# Swapping side chains on a minibinder for an EfeO-type cupredoxin-like protein

The target was an EfeO-type cupredoxin-like domain-containing protein from Alphaproteobacteria.

Target sequence: MEDRPVKTLASMLALTATLVTAQGAMAQAAEPTVVMSSMSYGKIPSGLKVGDTVTWINRDSVPHTVTARDHSFDLRVAPGQTVKMPLRKAGVFPFFCTYHTMMRGTLTVAPQ

Starting binder: DYYYRLLRFLHRQKREVERELEKLDPDSERAKELRKILLLVSKLIYVAENYSKFESREEFLRRYRRIKRRFFKKNKDSKIIQEAKEALQ

Computed backbone of the complex, before any changes:
């Protein structure tokens, strides 16, 4: 059962690229992402917990904010910008855009 | 001054659209179309607030008019959006 000489150590190192692929598959635990477009936050991720990082992407040509009503977070996201926000506190966080008060959402964050 | 008056006008239009949106189902077709108008007005405000980045008023006005022209051309089949065209002259 030793056909290893046909697959040299260099071939085995090329196959370790599959380990990187498997790590990539494990990293597919999706980072929660909010895409702001058309004056809307769009879909708000569920299943968030402390230690997660939410990625905010502004696809509009104007700035938006992500401002919690209790002021626990307040991000300004410029046109085309991506901002990452670590979740440090469990709770229910209504938020809105200070420039466009009709833009509203809620983050629900479970304990770690 | 010119930019101050323009910004006052644009902010009035923004408030009118926002007031209408408050009354609507967010998922209605009218609300979706009004959010497009709100984006246009908000873009015009953003450009006008940054007027000093343009070499001249003429350069600013070319950009300002182009933004409006492209928006209304893109939305030529929207009755709601076309009705807003006169108000944003």
């Amino acid at each position: 059962m030793e056909d290893r000489p046909v697959k040299t150590l260099a071939s085995m190192l090329a196959l370790t690229a599959t380990l990187v692929t498997a790590q990539g598959a494990m990293a597919q635990a999706a980072e929660p992402t909010v895409v702001m477009s058309s004056m809307s936050y769009g879909k708000i991720p569920s299943g968030l917990k402390v230690g997660d990082t939410v990625t905010w992407i502004n696809r509009d040509s104007v700035p938006h904010t992500v401002t919690a009503r209790d002021h626990s977070f307040d991000l300004r996201v410029a046109p085309g910008q991506t901002v990452k926000m670590p979740l440090r506190k469990a709770g229910v966080f209504p938020f809105f855009c200070t420039y466009h008060t009709m833009m509203r959402g809620t983050l629900t964050v479970a304990p770690q | 001054d010119y930019y101050y008056r323009l910004l006052r006008f644009l902010h009035r239009q923004k408030r009118e659209v926002e007031r209408e949106l408050e009354k609507l189902d967010p998922d209605s077709e009218r609300a979706k179309e009004l959010r497009k108008i709100l984006l246009l007005v908000s873009k015009l405000i953003y450009v006008a607030e940054n007027y000093s980045k343009f070499e001249s008023r003429e350069e600013f006005l070319r950009r300002y008019r182009r933004i409006k022209r492209r928006f209304f051309k893109k939305n030529k089949d929207s009755k709601i959006i076309q009705e807003a065209k006169e108000a944003l002259q």

Every structure and every effect on binding described here was a computational prediction, not an experimental measurement.

## 1. L21S, E22L, K43W

This mutant was disfavored by the calculation, so the starting design remained the incumbent. On binder helix 1, Leu21 had rested against target Met102, which the smaller serine hardly reached. Leu22 kept its contact with that methionine but could not replace the Glu22 salt bridge to target Arg104. On helix 2, Trp43 retained target Ser61, but the binder shifted, and both position 43 and Leu39 lost target Val62.

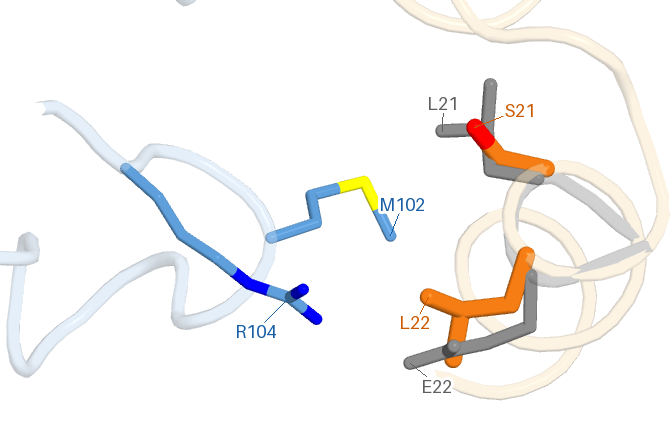
E22L and L21S near target Met102 and Arg104, with the old binder laid onto the new pose (old side chains gray, new ones orange, target residues blue). Only one of the repeated predictions is pictured each time, with dashes for its possible hydrogen bonds; the text goes by what most predictions agree on, which may be fewer bonds.

## 2. V17L, E18Q, S42A

The predicted stability of the complex was about unchanged, and the incumbent stayed. Binder position 17 made no lasting contact either way. Gln18 settled against target Met102, which Glu18 had only grazed. Ala42 still touched target Val62 and His100 but lacked the hydroxyl to hydrogen-bond to the histidine, and binder Leu39 lost its Val62 contact. Gains and losses may have cancelled.

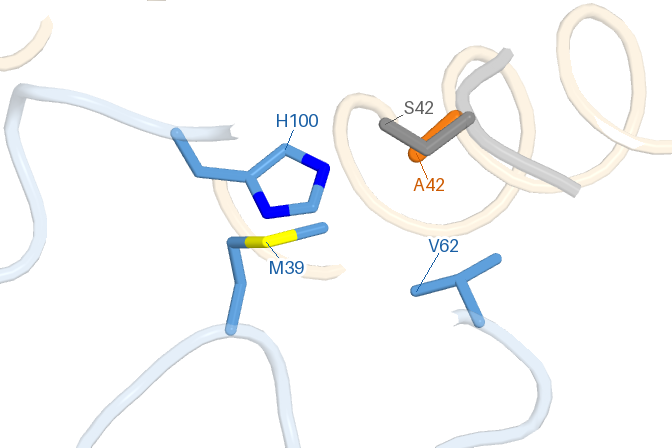
S42A beside target Met39, Val62 and His100.

## 3. R35H, K43Y, Y46D

The calculation strongly disfavored these helix 2 swaps. In the incumbent, Arg35 lay against target Met39, Lys43 against target Ser61 and Val62, and Tyr46 against target Pro63 and Pro79. The mutant could not be placed reliably, so its contacts were unknown. Aromatic rings pack well on prolines, which made the short, charged Asp46 a plausible suspect.

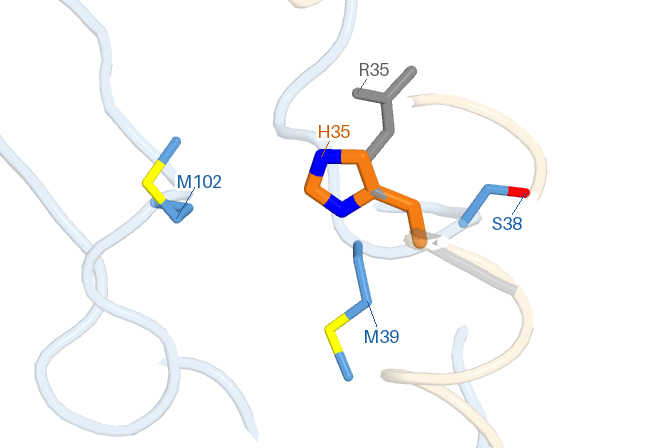
R35H laid onto the incumbent's pose, near target Ser38, Met39 and Met102.

## 4. E16R, E18Q, L21I

These helix 1 swaps were predicted to stabilize the complex, and the mutant became the incumbent. Where Glu18 had skimmed the target's Tyr99 to Met102 loop, neutral Gln18 sat against His100 and Met102, perhaps because an amide is easier to bury than a charge. Ile21 preserved the contact with target Met102, position 16 stayed off the interface, and binder Leu38 picked up target His100. No single swap could be credited.

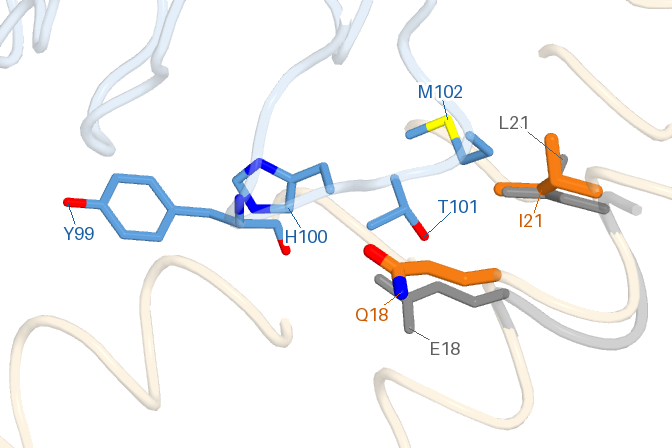
E18Q and L21I along target Tyr99, His100, Thr101 and Met102.

## 5. Y2F, L38A, K43T

The calculation favored this mutant, and all three swaps were carried forward. On helix 2, Thr43 hydrogen-bonded to target Ser61, replacing the lysine's packing against Ser61 and Val62. Ala38 kept target Met39 but gave up the leucine's reach to His100 and Met102. Binder Glu22 gained target Thr101, binder Leu39 lost target Val62, and position 2 made no lasting contact. The shorter side chains may have let the helices seat differently.

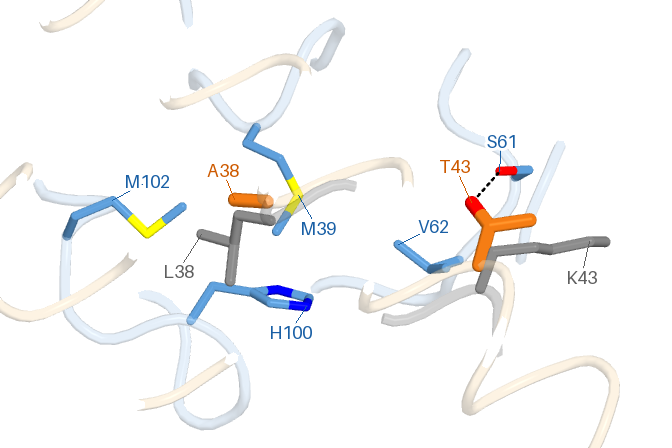
L38A and K43T with target Met39, Ser61, Val62, His100 and Met102.

## 6. E22Y, S42T, Y46D

A large destabilization was predicted, with no dependable binding mode. Binder Glu22 had been hydrogen-bonded to target Thr101 and paired with Arg104, a charge pairing that tyrosine cannot supply. Thr42 added a methyl group where serine had bonded to target His100, and Asp46 again removed the ring facing the target's prolines. Any of these could have contributed.

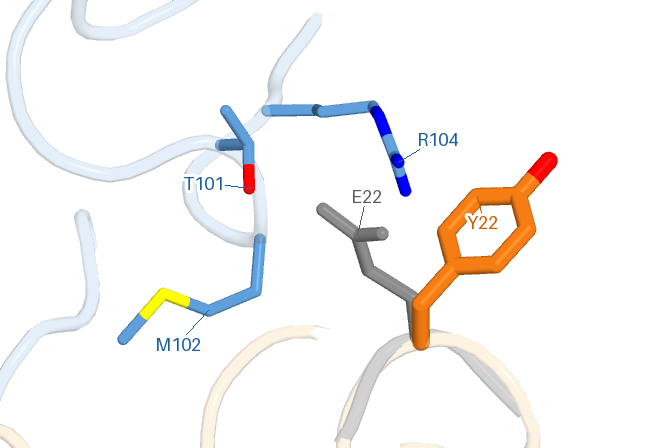
E22Y superimposed on the incumbent's pose, near target Thr101, Met102 and Arg104.

## 7. Y4D, K14D, E86K

This combination was strongly disfavored by the calculation. Only position 14, on helix 1, touched the target: the lysine had donated a hydrogen bond to the backbone of target Tyr99, whereas aspartate, shorter and not a donor, merely brushed it. New bonds from binder Gln18 to the target backbone at Tyr99 and Thr101 evidently did not compensate, and binder Glu22 lost its packing on Thr101. The other swaps, in helices 1 and 4, might have acted through the fold.

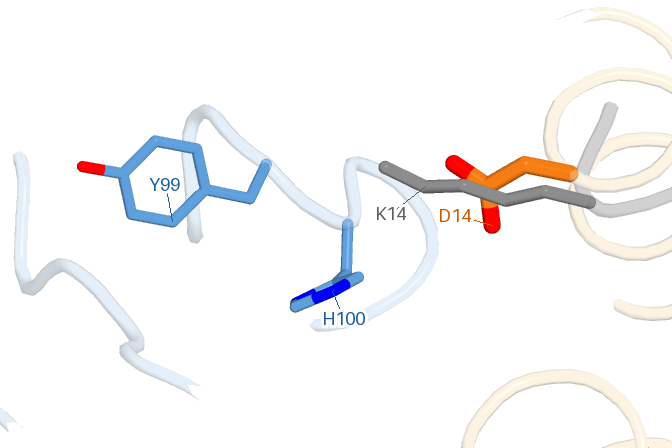
K14D next to target Tyr99 and His100.

## 8. I21N, E22I, A38V

The swaps were predicted to destabilize the complex. Asn21 still touched target Met102, and Val38 reached it as well as Met39. Ile22 lay against target Met102 and Arg104 but had neither the glutamate's salt bridge nor its hydrogen bond to Thr101. Nonpolar contact seemed a poor substitute for those polar links.

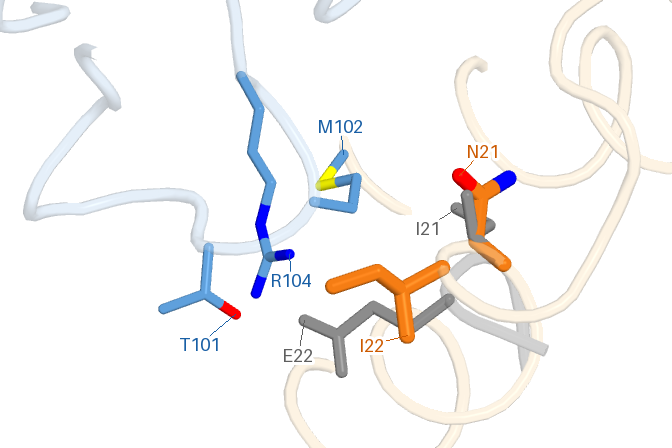
E22I and I21N facing target Thr101, Met102 and Arg104.

## 9. I21L, E22N, A38V

Here the calculation disfavored the mutant by a wide margin. Leu21 kept target Met102, and Val38 gained it. Asn22 hydrogen-bonded to target Arg104 in place of the salt bridge and no longer reached Thr101. That suggested glutamate's length and charge both mattered, although the contacts did not explain why this mutant lost more than the previous one.

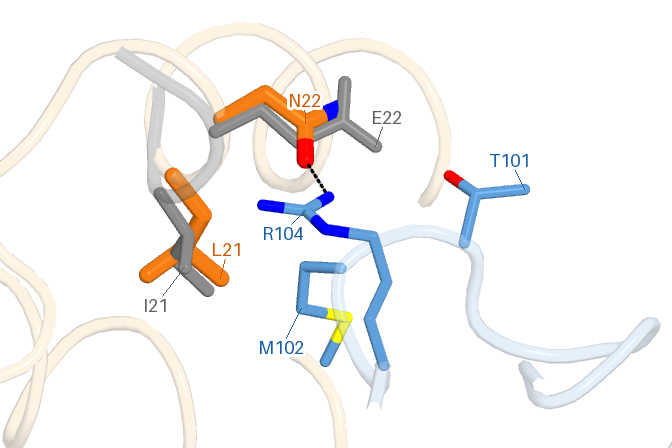
E22N and I21L beside target Thr101, Met102 and Arg104.

## 10. E22Q, R35S, Y46F

This mutant was predicted to destabilize the complex greatly, and its position on the target was uncertain. Gln22 removed the charge opposite target Arg104, Ser35 shortened the side chain that had lain on target Met39, and Phe46 took the hydroxyl off the ring by the target's prolines. Two swaps looked conservative, but their effects could not be separated from the third.

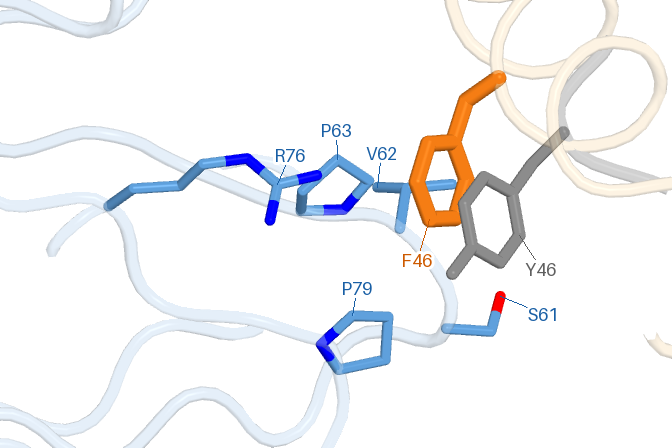
Y46F among target Ser61, Val62, Pro63, Arg76 and Pro79.

## 11. I21K, R35Y, S42Q

The calculation heavily disfavored the set and found no trustworthy placement. Lys21 put a charge where isoleucine had met the hydrophobic target Met102, and Tyr35 replaced the flexible arginine at target Met39 with a rigid ring. Gln42 may have been too long for the space serine had occupied by target Val62 and His100.

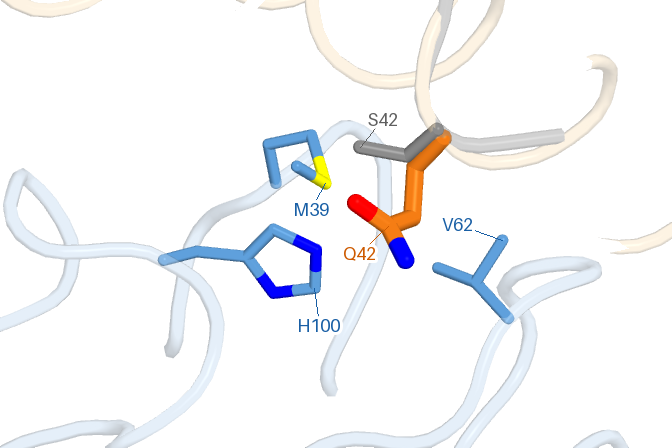
S42Q laid onto the incumbent's pose, with target Met39, Val62 and His100.

## 12. K14N, Q18F, I21V

A less stable complex was predicted for these helix 1 swaps. Phe18 added target Met39 to the glutamine's His100 and Met102 contacts. However, Asn14 lost the bond to the target Tyr99 backbone, Val21 scarcely reached target Met102, and binder Glu22 came away from target Thr101. The ring's extra packing apparently did not cover those losses.

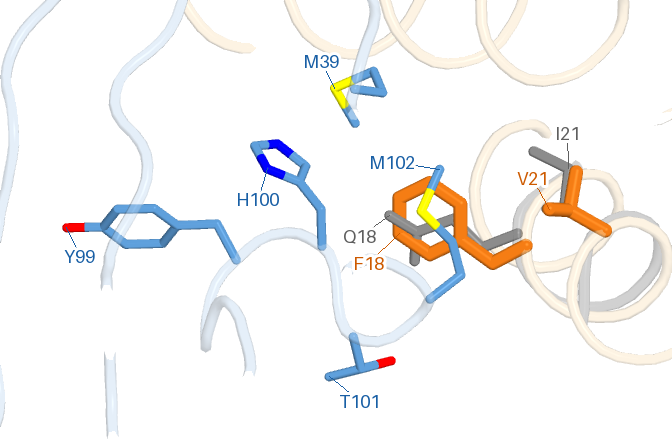
Q18F and I21V with target Met39 and the Tyr99 to Met102 loop.

## 13. D1S, L40F, S52K

This mutant was favored by the calculation and became the incumbent. Position 1 lay at the binder's N-terminus and positions 40 and 52 in helix 2, and none held a steady target contact before or after. Binder Leu39 did regain target Val62. An indirect adjustment of helix 2 was possible, but the contacts did not show which swap was responsible.

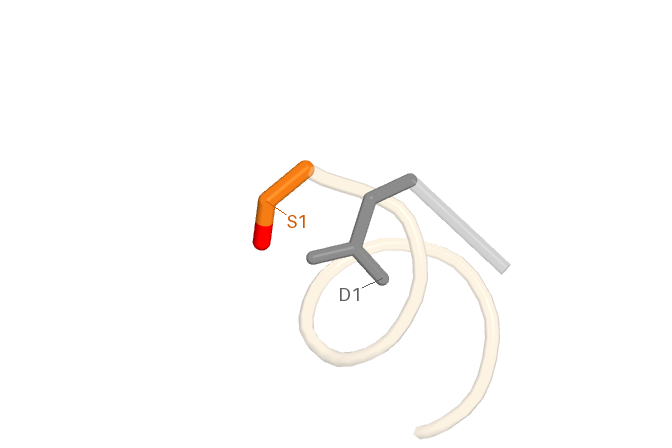
D1S, with no target residue close enough to be drawn.

## 14. A38L, S42A, A87D

The swaps were predicted to destabilize the complex sharply. Leu38 added target Met102 to its Met39 contact, while Ala42 kept target Val62 but lost the hydrogen bond to His100. Binder Gln18 and Glu22 both lost their bonds to target Thr101, and Gln18 also left His100. Asp87, in helix 4, was off the interface. Since S42A had been tolerated in mutant 2, the missing hydroxyl was probably not the whole explanation.

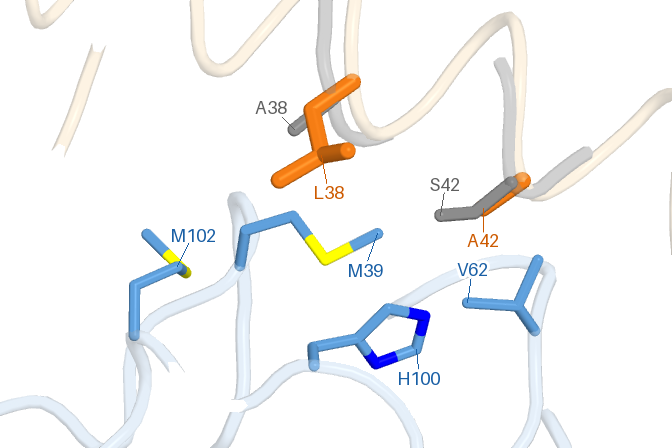
S42A and A38L near target Met39, Val62, His100 and Met102.

## 15. R35F, S42W, Y46W

These three aromatic swaps on helix 2 were strongly disfavored by the calculation, which gave no reliable model of the complex. The original residues had covered target Met39, Val62, His100 and both prolines. Crowding was a reasonable guess, especially where tryptophan replaced the binder's small Ser42.

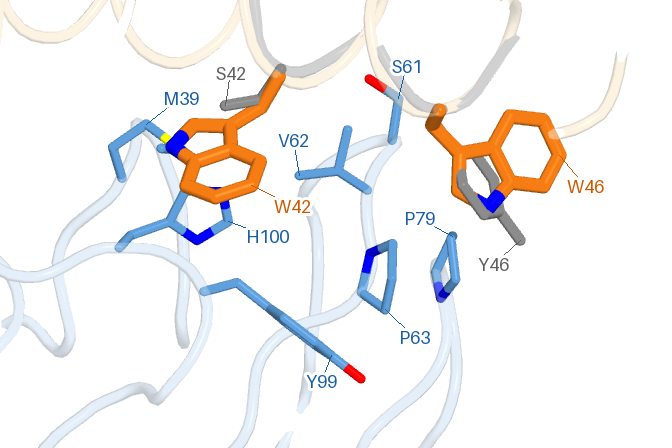
S42W and Y46W overlaid on the incumbent's pose, with target residues including Val62, Pro63, Pro79 and His100.

## 16. K14D, Q18E, E59A

The calculation predicted a much less stable complex. Asp14 lost the bond to the target Tyr99 backbone, and Glu18 kept target Met102 but dropped His100 and Thr101. Binder Glu22 also lost its hydrogen bonds to target Thr101 and the Met102 backbone. Position 59, in helix 3, made no lasting contact. Lining up acids at 14, 18 and 22 may have loosened helix 1 from this loop.

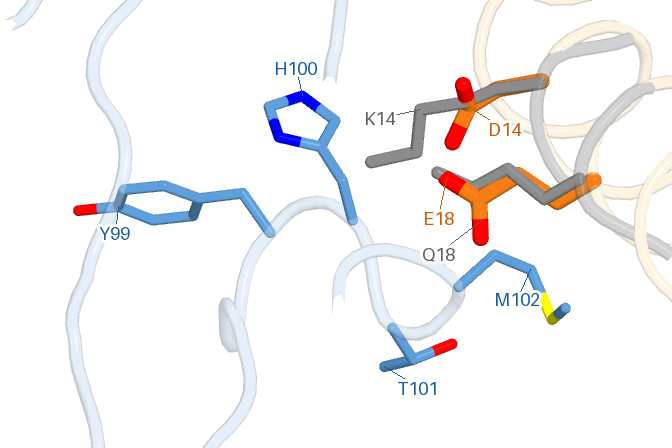
Q18E and K14D along target Tyr99, His100, Thr101 and Met102.

## 17. Q18L, E22D, L39W

This mutant was heavily disfavored by the calculation and could not be positioned with confidence. Leu18 lacked the amide that had bonded to target Thr101, and Asp22 kept the charge for target Arg104 but with less reach. Trp39 brought extra bulk where leucine had fitted against target Met39, Asp60 and Val62. Each was a possible cause.

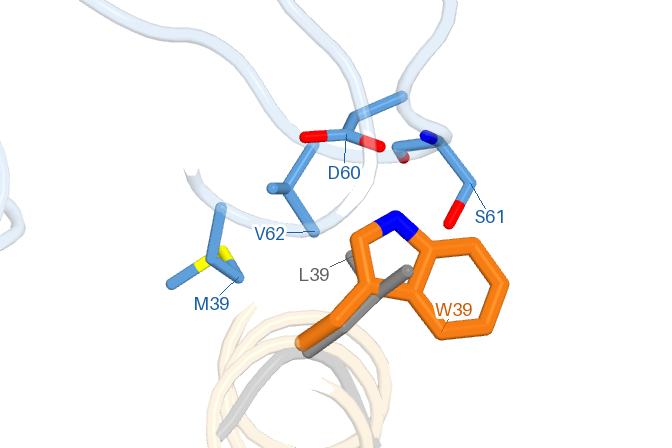
L39W laid onto the incumbent's pose, near target Met39, Asp60, Ser61 and Val62.

## 18. R35L, A38V, L39I

A large loss of stability was predicted, with no clear binding arrangement. All three helix 2 positions had touched target Met39, so hydrophobic replacements might have seemed suitable. Valine and isoleucine, however, branch close to the backbone, which may have spoiled the fit or weakened the helix.

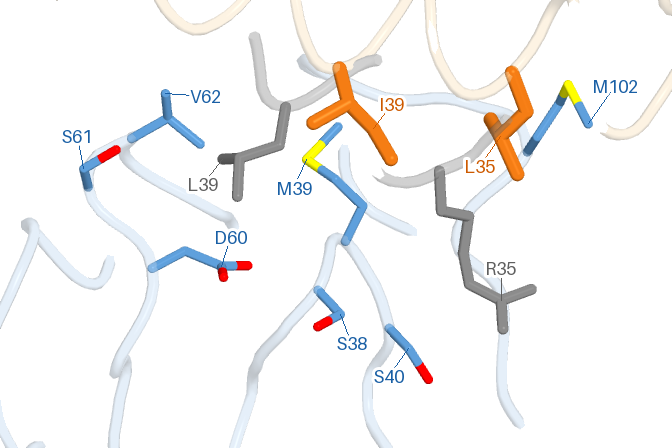
L39I and R35L with target residues including Met39, Asp60 and Val62.

## 19. Q18Y, R35H, A38G

The calculation strongly disfavored this mutant, which had no convincing placement, and the incumbent stayed. Tyr18 replaced the amide bonded to target Thr101 with a large ring. His35 and Gly38 both shortened side chains that had met target Met39, and glycine also tends to weaken helices. Their separate effects remained unknown.

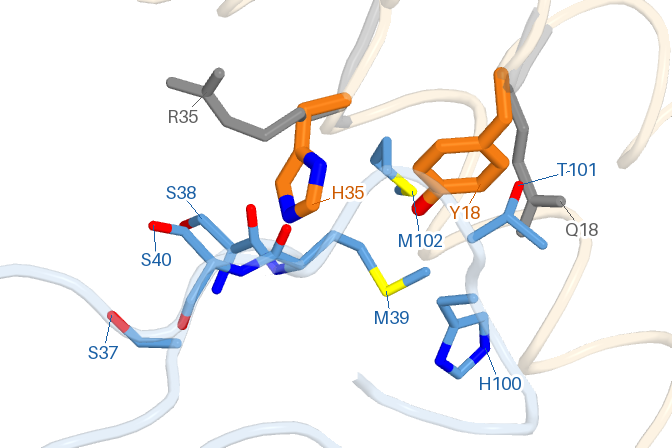
Q18Y and R35H on the incumbent's pose, with target residues including Met39, His100, Thr101 and Met102.

## What this target wants from a binder

The best design was mutant 13, which the calculation favored by a wide margin over the start and modelled with a confident interface. It carried D1S, Y2F, E16R, E18Q, L21I, L38A, L40F, K43T and S52K.

Final binder: SFYYRLLRFLHRQKRRVQREIEKLDPDSERAKELRKIALFVSTLIYVAENYKKFESREEFLRRYRRIKRRFFKKNKDSKIIQEAKEALQ

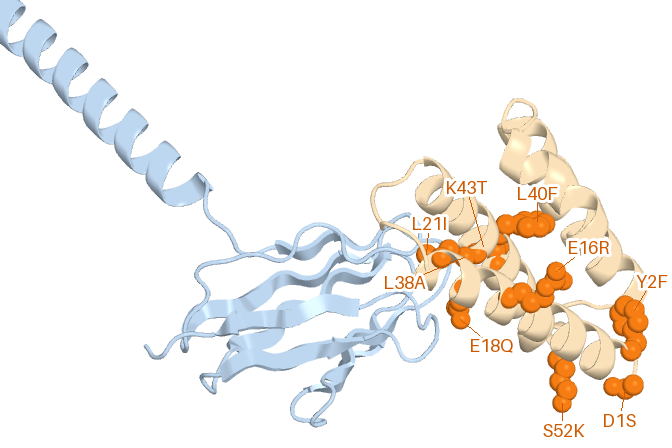
The final complex, with the target pale blue, the binder pale orange and the side chains that differ from the start as orange spheres.

The predictions favored two helices laid across a site made mostly of loops. On binder helix 1, they favored long polar side chains and one hydrophobic one: Lys14 to donate a hydrogen bond to the target Tyr99 backbone, neutral Gln18 for target His100, Thr101 and Met102, and Ile21 against that methionine. Binder Glu22 had the reach to bond to target Thr101 and the Met102 backbone, and the charge to pair with Arg104.

On helix 2, the favored pattern placed long Arg35, small Ala38 and aliphatic Leu39 around target Met39, with the leucine extending to target Asp60 and Val62. Small hydroxyl side chains, Ser42 and Thr43, bonded to target His100 and Ser61 respectively, and the Tyr46 ring covered target Pro63 and Pro79.

Every mutant that changed binder Lys14, Glu22, Arg35, Leu39 or Tyr46 was disfavored. The predictions also argued against an acid at 14, small or polar residues at 21, bulk at 42, and trading hydrogen bonds for extra packing. Because the swaps always came in threes, each of these preferences remained an inference.